An antibody Fv against a VapC family toxin

The surface our antibody covers combines faces of the target's helices, an exposed loop and some neighbouring strand, and it mixes oily side chains with polar and charged ones. The target is a type II toxin-antitoxin system VapC family toxin from Candidatus Planktophila versatilis, or possibly one domain of it.

Here is the target: MLLDSSVLIAILNPEDKHHQIAVDSFSESHRYQFSALSITEVLPAAFKAGTSQAVMGKLLQIATEIIALDSQIAELAASIRVSQGLKTPDAIISASATQTKAQLWTLDAKLAKAHKGARLLA

And here is the starting Fv: VH: QVQLQQSAAELARPGASVKMSCKASGYTYTGLGTHWVKQRPGQGLEWIGYIIFKDGKTEYNQNFKDKTTLTADKSSSTAYMQLNSLTSEDSAVYYCARRYFPFPFAYWGQGTLVTVSA VL: DIVLTQSPASLAVSLGQRATISCRASESLLRNGVNTVNWFQQTPGQPPKLLIYGTSALQSGVPARFSGSGSGTDFSLNIHPMEEDDTAMYFCQQKLGGRYTFGGGTKLEIK

Backbone model:
Amino acid sequence: MLLDSSVLIAILNPEDKHHQIAVDSFSESHRYQFSALSITEVLPAAFKAGTSQAVMGKLLQIATEIIALDSQIAELAASIRVSQGLKTPDAIISASATQTKAQLWTLDAKLAKAHKGARLLA
Amino acid sequence: QVQLQQSAAELARPGASVKMSCKASGYTYTGLGTHWVKQRPGQGLEWIGYIIFKDGKTEYNQNFKDKTTLTADKSSSTAYMQLNSLTSEDSAVYYCARRYFPFPFAYWGQGTLVTVSA
Amino acid sequence: DIVLTQSPASLAVSLGQRATISCRASESLLRNGVNTVNWFQQTPGQPPKLLIYGTSALQSGVPARFSGSGSGTDFSLNIHPMEEDDTAMYFCQQKLGGRYTFGGGTKLEIK
Repeated sequence: MLLDSSVLIAILNPEDKHHQIAVDSFSESHRYQFSALSITEVLPAAFKAGTSQAVMGKLLQIATEIIALDSQIAELAASIRVSQGLKTPDAIISASATQTKAQLWTLDAKLAKAHKGARLLA
Repeated sequence: QVQLQQSAAELARPGASVKMSCKASGYTYTGLGTHWVKQRPGQGLEWIGYIIFKDGKTEYNQNFKDKTTLTADKSSSTAYMQLNSLTSEDSAVYYCARRYFPFPFAYWGQGTLVTVSA
Repeated sequence: DIVLTQSPASLAVSLGQRATISCRASESLLRNGVNTVNWFQQTPGQPPKLLIYGTSALQSGVPARFSGSGSGTDFSLNIHPMEEDDTAMYFCQQKLGGRYTFGGGTKLEIK
């Protein structure tokens, strides 16, 4: 599965209203991925709080793979922006899930609607 | 706070089987595995495998695939490990461990001592 | 399976000094930007205790004198300053592909 940043934020923050749903969806028998872009989206709050090392450590425990933005994913994301009207971050995440043939998990209803076969956790 | 309570020490003869338990109390994520780890006296740690309460899926270290059987009772939050065809090499402490998501092995049982002697 | 080789096997360190324990993997643990080395402490007669996860992140309740670092094949655990309570066995662990292996352990004691 490829996890959207919204799912990662929910997992990492026990105070998040979707924390329990996100954690309960996880199974240790499955492999999880996320885009390197999600690090850019998740870590700013951790840098402000002085907790970036701890948060990065948790991200490394969640993922079996972090998917880089290469030229193939970037080209596909550009196509998805046109065809689905997604903003660049969501298009990159959608393209990453498509390229790796992973099911996209998200808490964002717009992204789940735009990405065929996505799982909306809430 | 998760606590892992393991069953009592076992004394067994070569060729016999033993079955030990690991009961989780407190909060337990059913999608996380209960892992088993072997430690012979004065030696390091060996990962045996895990079983997941949610779906009963198992993963084994290949060195233990024919030695061990992992089972679970989701309703009682109890995992079991059976050791078969015991030899003196099976004399060890066996720990159960569980993750606190997303951390690795944050919770450990106190261990079950297995002694195999003729 | 990936073999983790710890060195030294035994280490004696004076109170207040620095202890360094090395863990070397038989192949790179870096997979698409992810390193998966964890560190455990085990005092005699007790189960192991998680110290470090994700190579360098401290587990809750672990003192700041513990630190971890490394990438690829070479990882280390540092303890500075060394205290009496740090006398224990230390193990590194990896989990690539959902398959776990431990290092052979390092016995750390006060000199």

Nothing here is measured: the structures are computed, and each change in binding reflects how a prediction model scores that variant's interface. We write H: for the heavy chain and L: for the light, numbering each sequentially, and target residues take no prefix. Every round modifies the running best and is compared with it.

Round 1. We begin in CDR-L3 with L:Tyr100Trp, where the tyrosine hydrogen-bonds to Glu28 in the target's exposed loop. The replacement is predicted to be neutral, and we keep the starting design. Tryptophan only grazes Glu28. The lost bond probably matters little because the heavy chain also holds that glutamate.

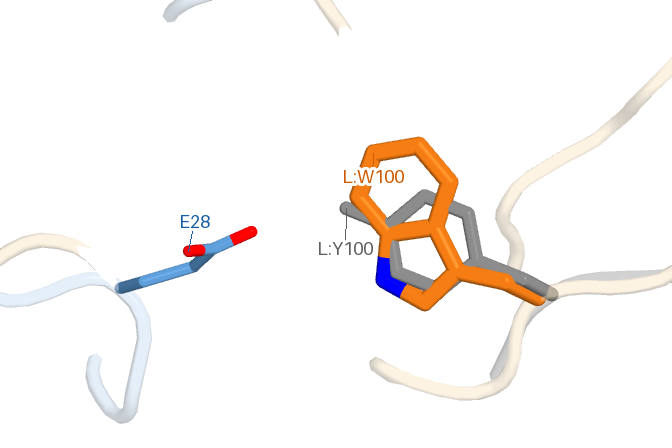
L:Tyr100Trp beside Glu28, with the old side chain gray, the new one orange and the target blue. Throughout, dashed lines are the polar contacts of just the one model drawn; the text follows the consensus of the predictions, so the two can differ.

Round 2. H:Arg99Lys changes the CDR-H3 residue that forms a salt bridge with Glu28. The calculation has no real preference, so arginine stays. Lysine preserves the bridge and packs against Glu28, while L:Lys95 meets Gln61. Either positive side chain appears to serve.

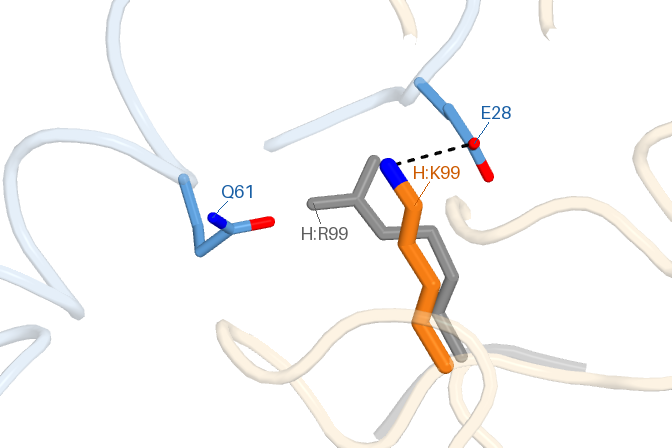
H:Arg99Lys with Glu28 and Gln61.

Round 3. In CDR-H2 we try H:Tyr50Lys, at a tyrosine that brushes Glu28 and Ser29. By the score the two designs are level, and tyrosine remains. Lysine bonds to the Glu28 backbone and H:Asp55 to Ser29, but among other shifts L:Asn32 leaves Glu65 for Ile66 and L:Tyr53 loses Gln61. Gains and losses may cancel.

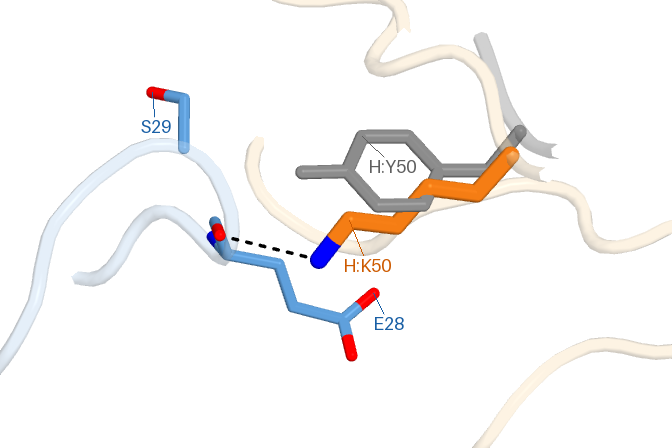
H:Tyr50Lys with Glu28 and Ser29.

Round 4. H:Lys57Gln alters a CDR-H2 lysine resting against Ser29. We get a comparable predicted binder and do not adopt it. Glutamine rests on the same serine, which suggests that this contact needs no charge.

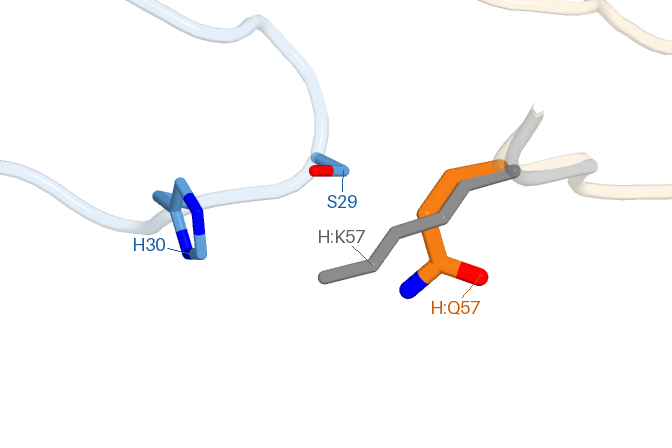
H:Lys57Gln with Ser29 and His30.

Round 5. Three replacements come together: H:Pro104Gly, L:Tyr53Thr and L:Gly97Asn. The CDR-H3 proline lies against Gln61, the framework tyrosine covers Gly57, Lys58 and Gln61, and the CDR-L3 glycine just reaches Arg31. The combination is predicted to be neutral and is set aside. Both shortened residues lose steady contact, and L:Asn32 loses its bond to Glu65, while the backbone of L:Asn97 bonds to Arg31. Either the lost contacts are modest or the new bond offsets them.

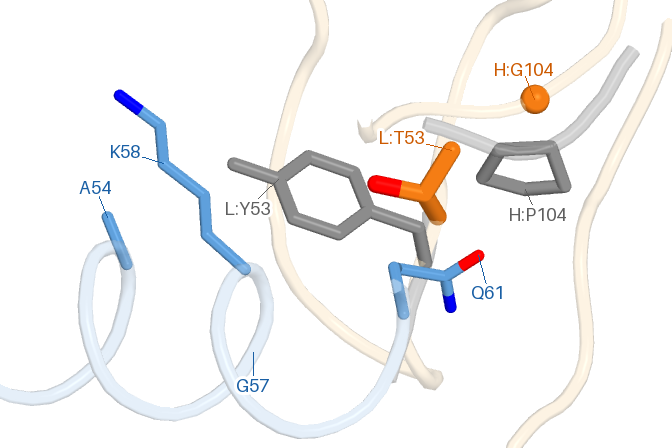
L:Tyr53Thr and H:Pro104Gly with Ala54, Gly57, Lys58 and Gln61.

Round 6. Now we combine H:Leu32Phe, H:Ile52Phe and H:Phe103Glu, one in each heavy-chain CDR. The leucine packs against Phe26, the isoleucine against Glu28 and Ser29, and the phenylalanine against Lys58. This variant is a poorer predicted binder, and we drop it. H:Glu103 makes a salt bridge with Lys58, but the new rings merely skim Val23 and Ser27, and H:Lys57 leaves Ser29. Lost packing may outweigh the charge pair, though we cannot blame any one replacement.

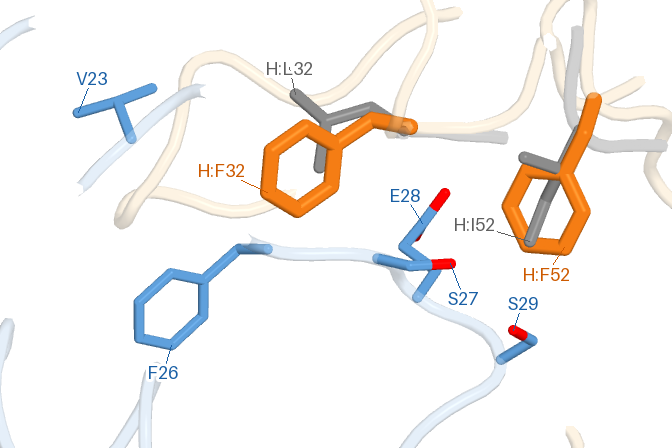
H:Ile52Phe and H:Leu32Phe with Val23, Phe26, Ser27, Glu28 and Ser29.

Round 7. H:Leu32Phe returns, with H:Phe101Leu and L:Tyr53Ser. Beforehand, H:Leu32 touches Phe26, H:Phe101 in CDR-H3 sits on Ile11, Val23 and Phe26, and L:Tyr53 covers Gly57, Lys58 and Gln61. The calculation rates the variant about equal, so the starting design stands. H:Phe32 now packs on Val23 and Phe26, and H:Leu101 on Ile11, Phe26 and Ile62. The serine makes no steady contact, and the L:Asn32 bond to Glu65 goes. The oily patch seems to accept another arrangement of nonpolar side chains, provided it stays covered.

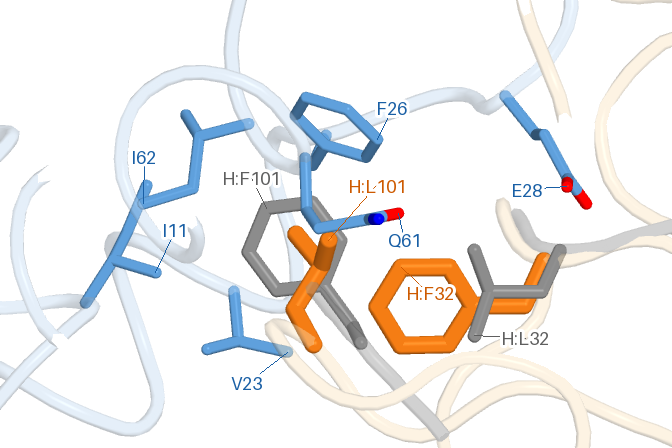
H:Phe101Leu and H:Leu32Phe with Ile11, Val23, Phe26, Glu28, Gln61 and Ile62.

Round 8. L:Thr36Asn changes a CDR-L1 threonine with no steady target contact. The variant is superior by the score and becomes the running best. Asparagine packs on Leu60 and hydrogen-bonds to both its backbone and Gln61. Meanwhile L:Asn32 moves from Glu65 to Ile66, and the L:Gly97 backbone bonds to Arg31. The likely reason for the gain is that the amide, which can donate and accept hydrogen bonds, reaches helix groups that the shorter threonine misses.

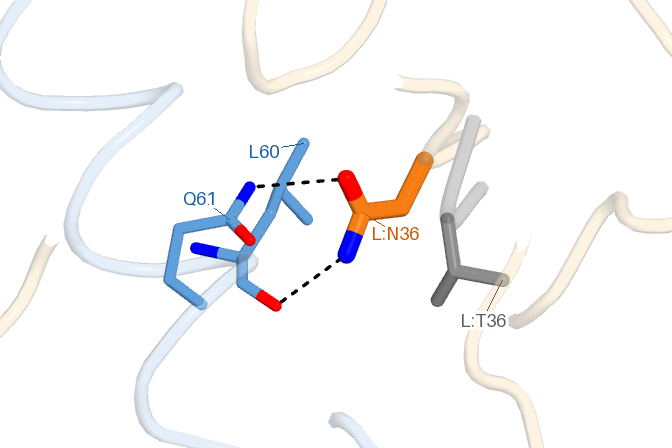
L:Thr36Asn with Leu60 and Gln61.

Round 9. In CDR-H1, H:Tyr29Gln removes a ring lying against Val23. The predicted effect is neutral, and we retain tyrosine. Glutamine also lies against the valine, so this contact apparently does not require an aromatic residue.

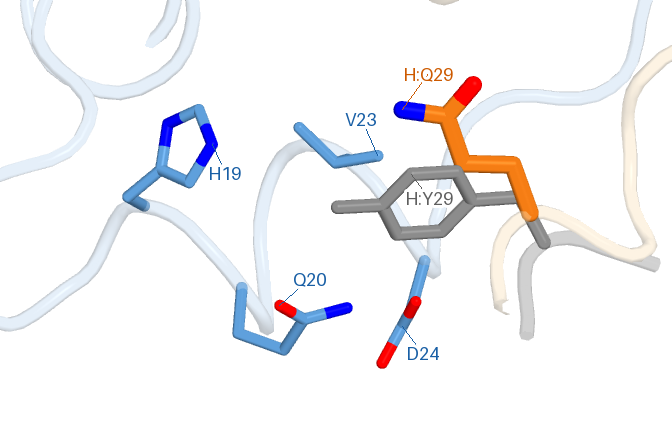
H:Tyr29Gln with His19, Gln20, Val23 and Asp24.

Round 10. L:Gly33Asn adds a side chain at a CDR-L1 position that has no steady hold on the target. The score hardly moves, so glycine stays. Asparagine only brushes Ala68, probably too lightly to matter.

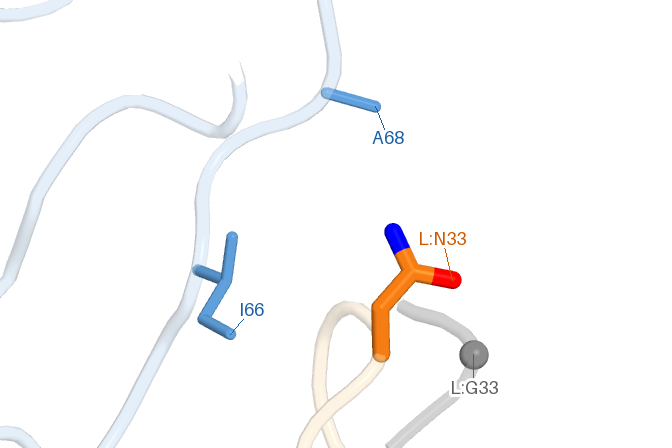
L:Gly33Asn with Ile66 and Ala68.

Round 11. With L:Tyr100Arg we revisit the tyrosine that hydrogen-bonds to Glu28. The variant is neither favored nor disfavored by the calculation, and it is not carried forward. Arginine does form a salt bridge. Since tyrosine, tryptophan and arginine fare alike here, Glu28 may already have the partners it needs.

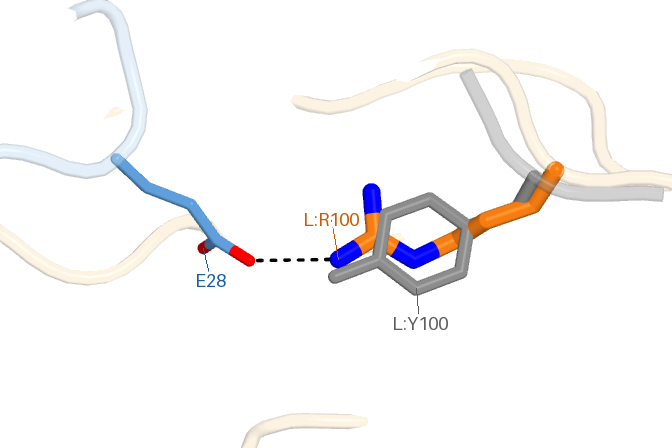
L:Tyr100Arg with Glu28.

Round 12. We make H:Tyr29Phe, H:Lys54Glu and L:Ser56Asn together. The tyrosine rests on Val23, the CDR-H2 lysine bonds to the Asp24 backbone, and the CDR-L2 serine bonds to Gln53. The set is predicted to be beneficial, and all three enter the running best. Phenylalanine keeps Val23, glutamate has no steady contact, asparagine packs against Gln53, and L:Tyr100 loses its bond to Glu28. With hydrogen bonds only lost, the contacts do not explain the gain, and no single replacement can claim it.

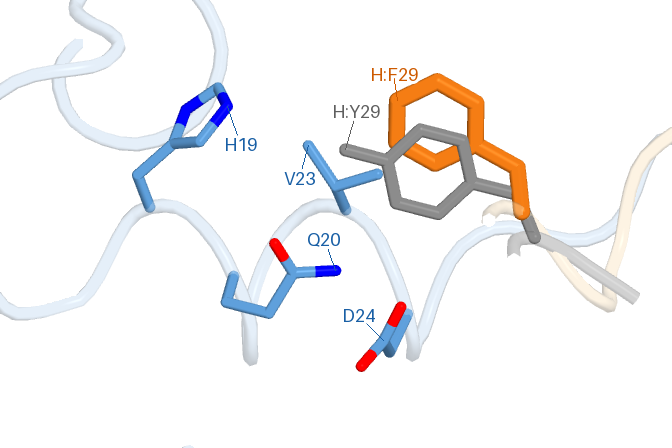
H:Tyr29Phe with His19, Gln20, Val23 and Asp24.

Round 13. L:Gly97Asp replaces the glycine whose backbone bonds to Arg31. The result is an equivalent predicted binder, and we keep glycine. The backbone bond persists and L:Tyr100 regains Glu28, but the aspartate forms no salt bridge with Arg31. This contact seems to depend on the main chain.

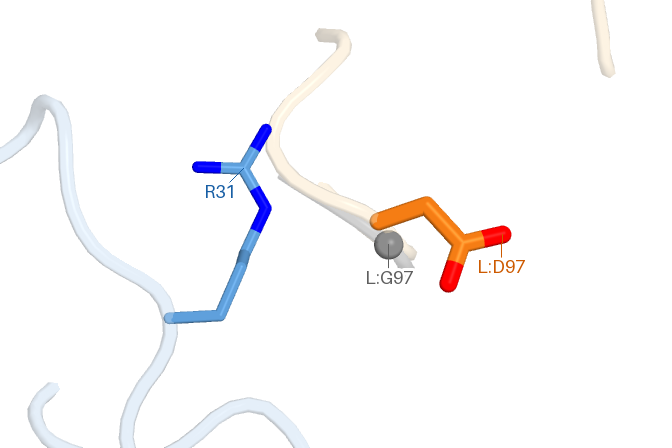
L:Gly97Asp with Arg31.

Round 14. H:Lys57Asn changes a lysine that by now only skims Ser29 and His30. The score shows no clear difference, leaving the running best unchanged. Asparagine just reaches Ser29. Together with the earlier glutamine, this suggests a tolerant position at the rim.

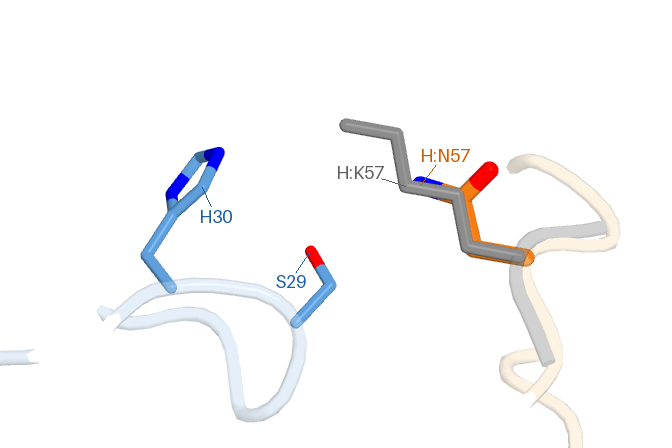
H:Lys57Asn with Ser29 and His30.

Round 15. L:Asn56His replaces the asparagine packed against Gln53. The change is predicted to be neutral, so asparagine stays. Histidine makes only a glancing contact with Gln53, implying that close packing here contributes little.

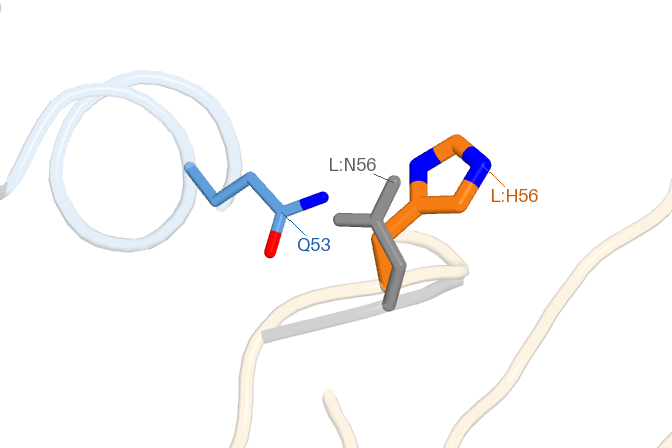
L:Asn56His with Gln53.

Round 16. L:Arg31Lys swaps one positive residue for another in CDR-L1, where the arginine has no steady target contact. The calculation favors this variant, and it becomes the running best. Lysine makes no steady contact either, but its neighbours shift. L:Asn32 and L:Val34 now pack on Glu65, and L:Asn32 trades its earlier contacts with Ile66 for a hydrogen bond between the two backbones. The benefit may be indirect, coming from how the loop settles against the target's strand.

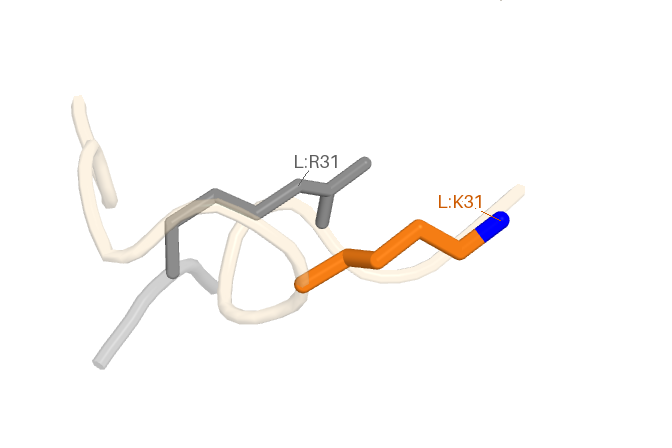
L:Arg31Lys, with no target residue near enough to be drawn.

Round 17. H:Gly31Asp puts a side chain on the CDR-H1 glycine whose backbone bonds to that of Glu28. The variant is inferior by the score, and glycine remains. That bond survives, and H:His35 gains packing on Glu28. However, H:Gly33 and H:Leu32 lose their contacts with Glu28, and H:Phe29 leaves Val23. Aspartate may disturb a loop shape that relies on glycine, or be repelled by the nearby glutamate.

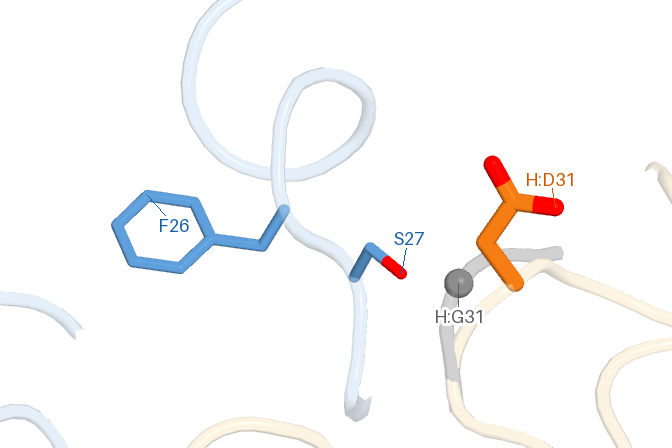
H:Gly31Asp with Phe26 and Ser27.

The overall best is the design from round 16, carrying H:Tyr29Phe, H:Lys54Glu, L:Arg31Lys, L:Thr36Asn and L:Ser56Asn. It is a far better predicted binder than the starting Fv, and its interface is modelled with confidence.

Its sequence is: VH: QVQLQQSAAELARPGASVKMSCKASGYTFTGLGTHWVKQRPGQGLEWIGYIIFEDGKTEYNQNFKDKTTLTADKSSSTAYMQLNSLTSEDSAVYYCARRYFPFPFAYWGQGTLVTVSA VL: DIVLTQSPASLAVSLGQRATISCRASESLLKNGVNNVNWFQQTPGQPPKLLIYGTNALQSGVPARFSGSGSGTDFSLNIHPMEEDDTAMYFCQQKLGGRYTFGGGTKLEIK

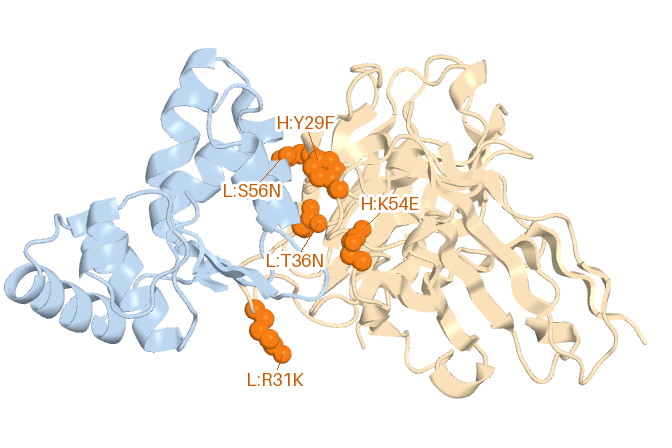
The whole final complex, with the target pale blue, the binder pale orange and side chains that differ from the start as orange spheres.

So what does this target want? Around Glu28, the predictions favor a close ring of donors: the backbones of H:Gly31 and H:Gly33, the side chain of H:His35, and a positive residue at H:99. The patch of Ile11, Val23, Phe26 and Ile62 is served by nonpolar side chains at H:32 and H:101, with H:Pro102 and H:Phe103 continuing the cover onto Lys58.

On the light chain, the predictions favor asparagine at L:36, whose amide meets Leu60 and Gln61 alongside the bond from L:Asn38 to Gln61. They also favor lysine over arginine at L:31, with L:Asn32 and L:Val34 lying against Glu65 and Ile66. Phenylalanine at H:29, glutamate at H:54 and asparagine at L:56 are supported only as a set, while H:57 and L:100 accept several side chains.

The calculations argue against aspartate at H:31, and against combining phenylalanines at H:32 and H:52 with glutamate at H:103. Neither variant with an added salt bridge improves the prediction, so a charge pair is not worth pursuing at the expense of packing and backbone hydrogen bonds.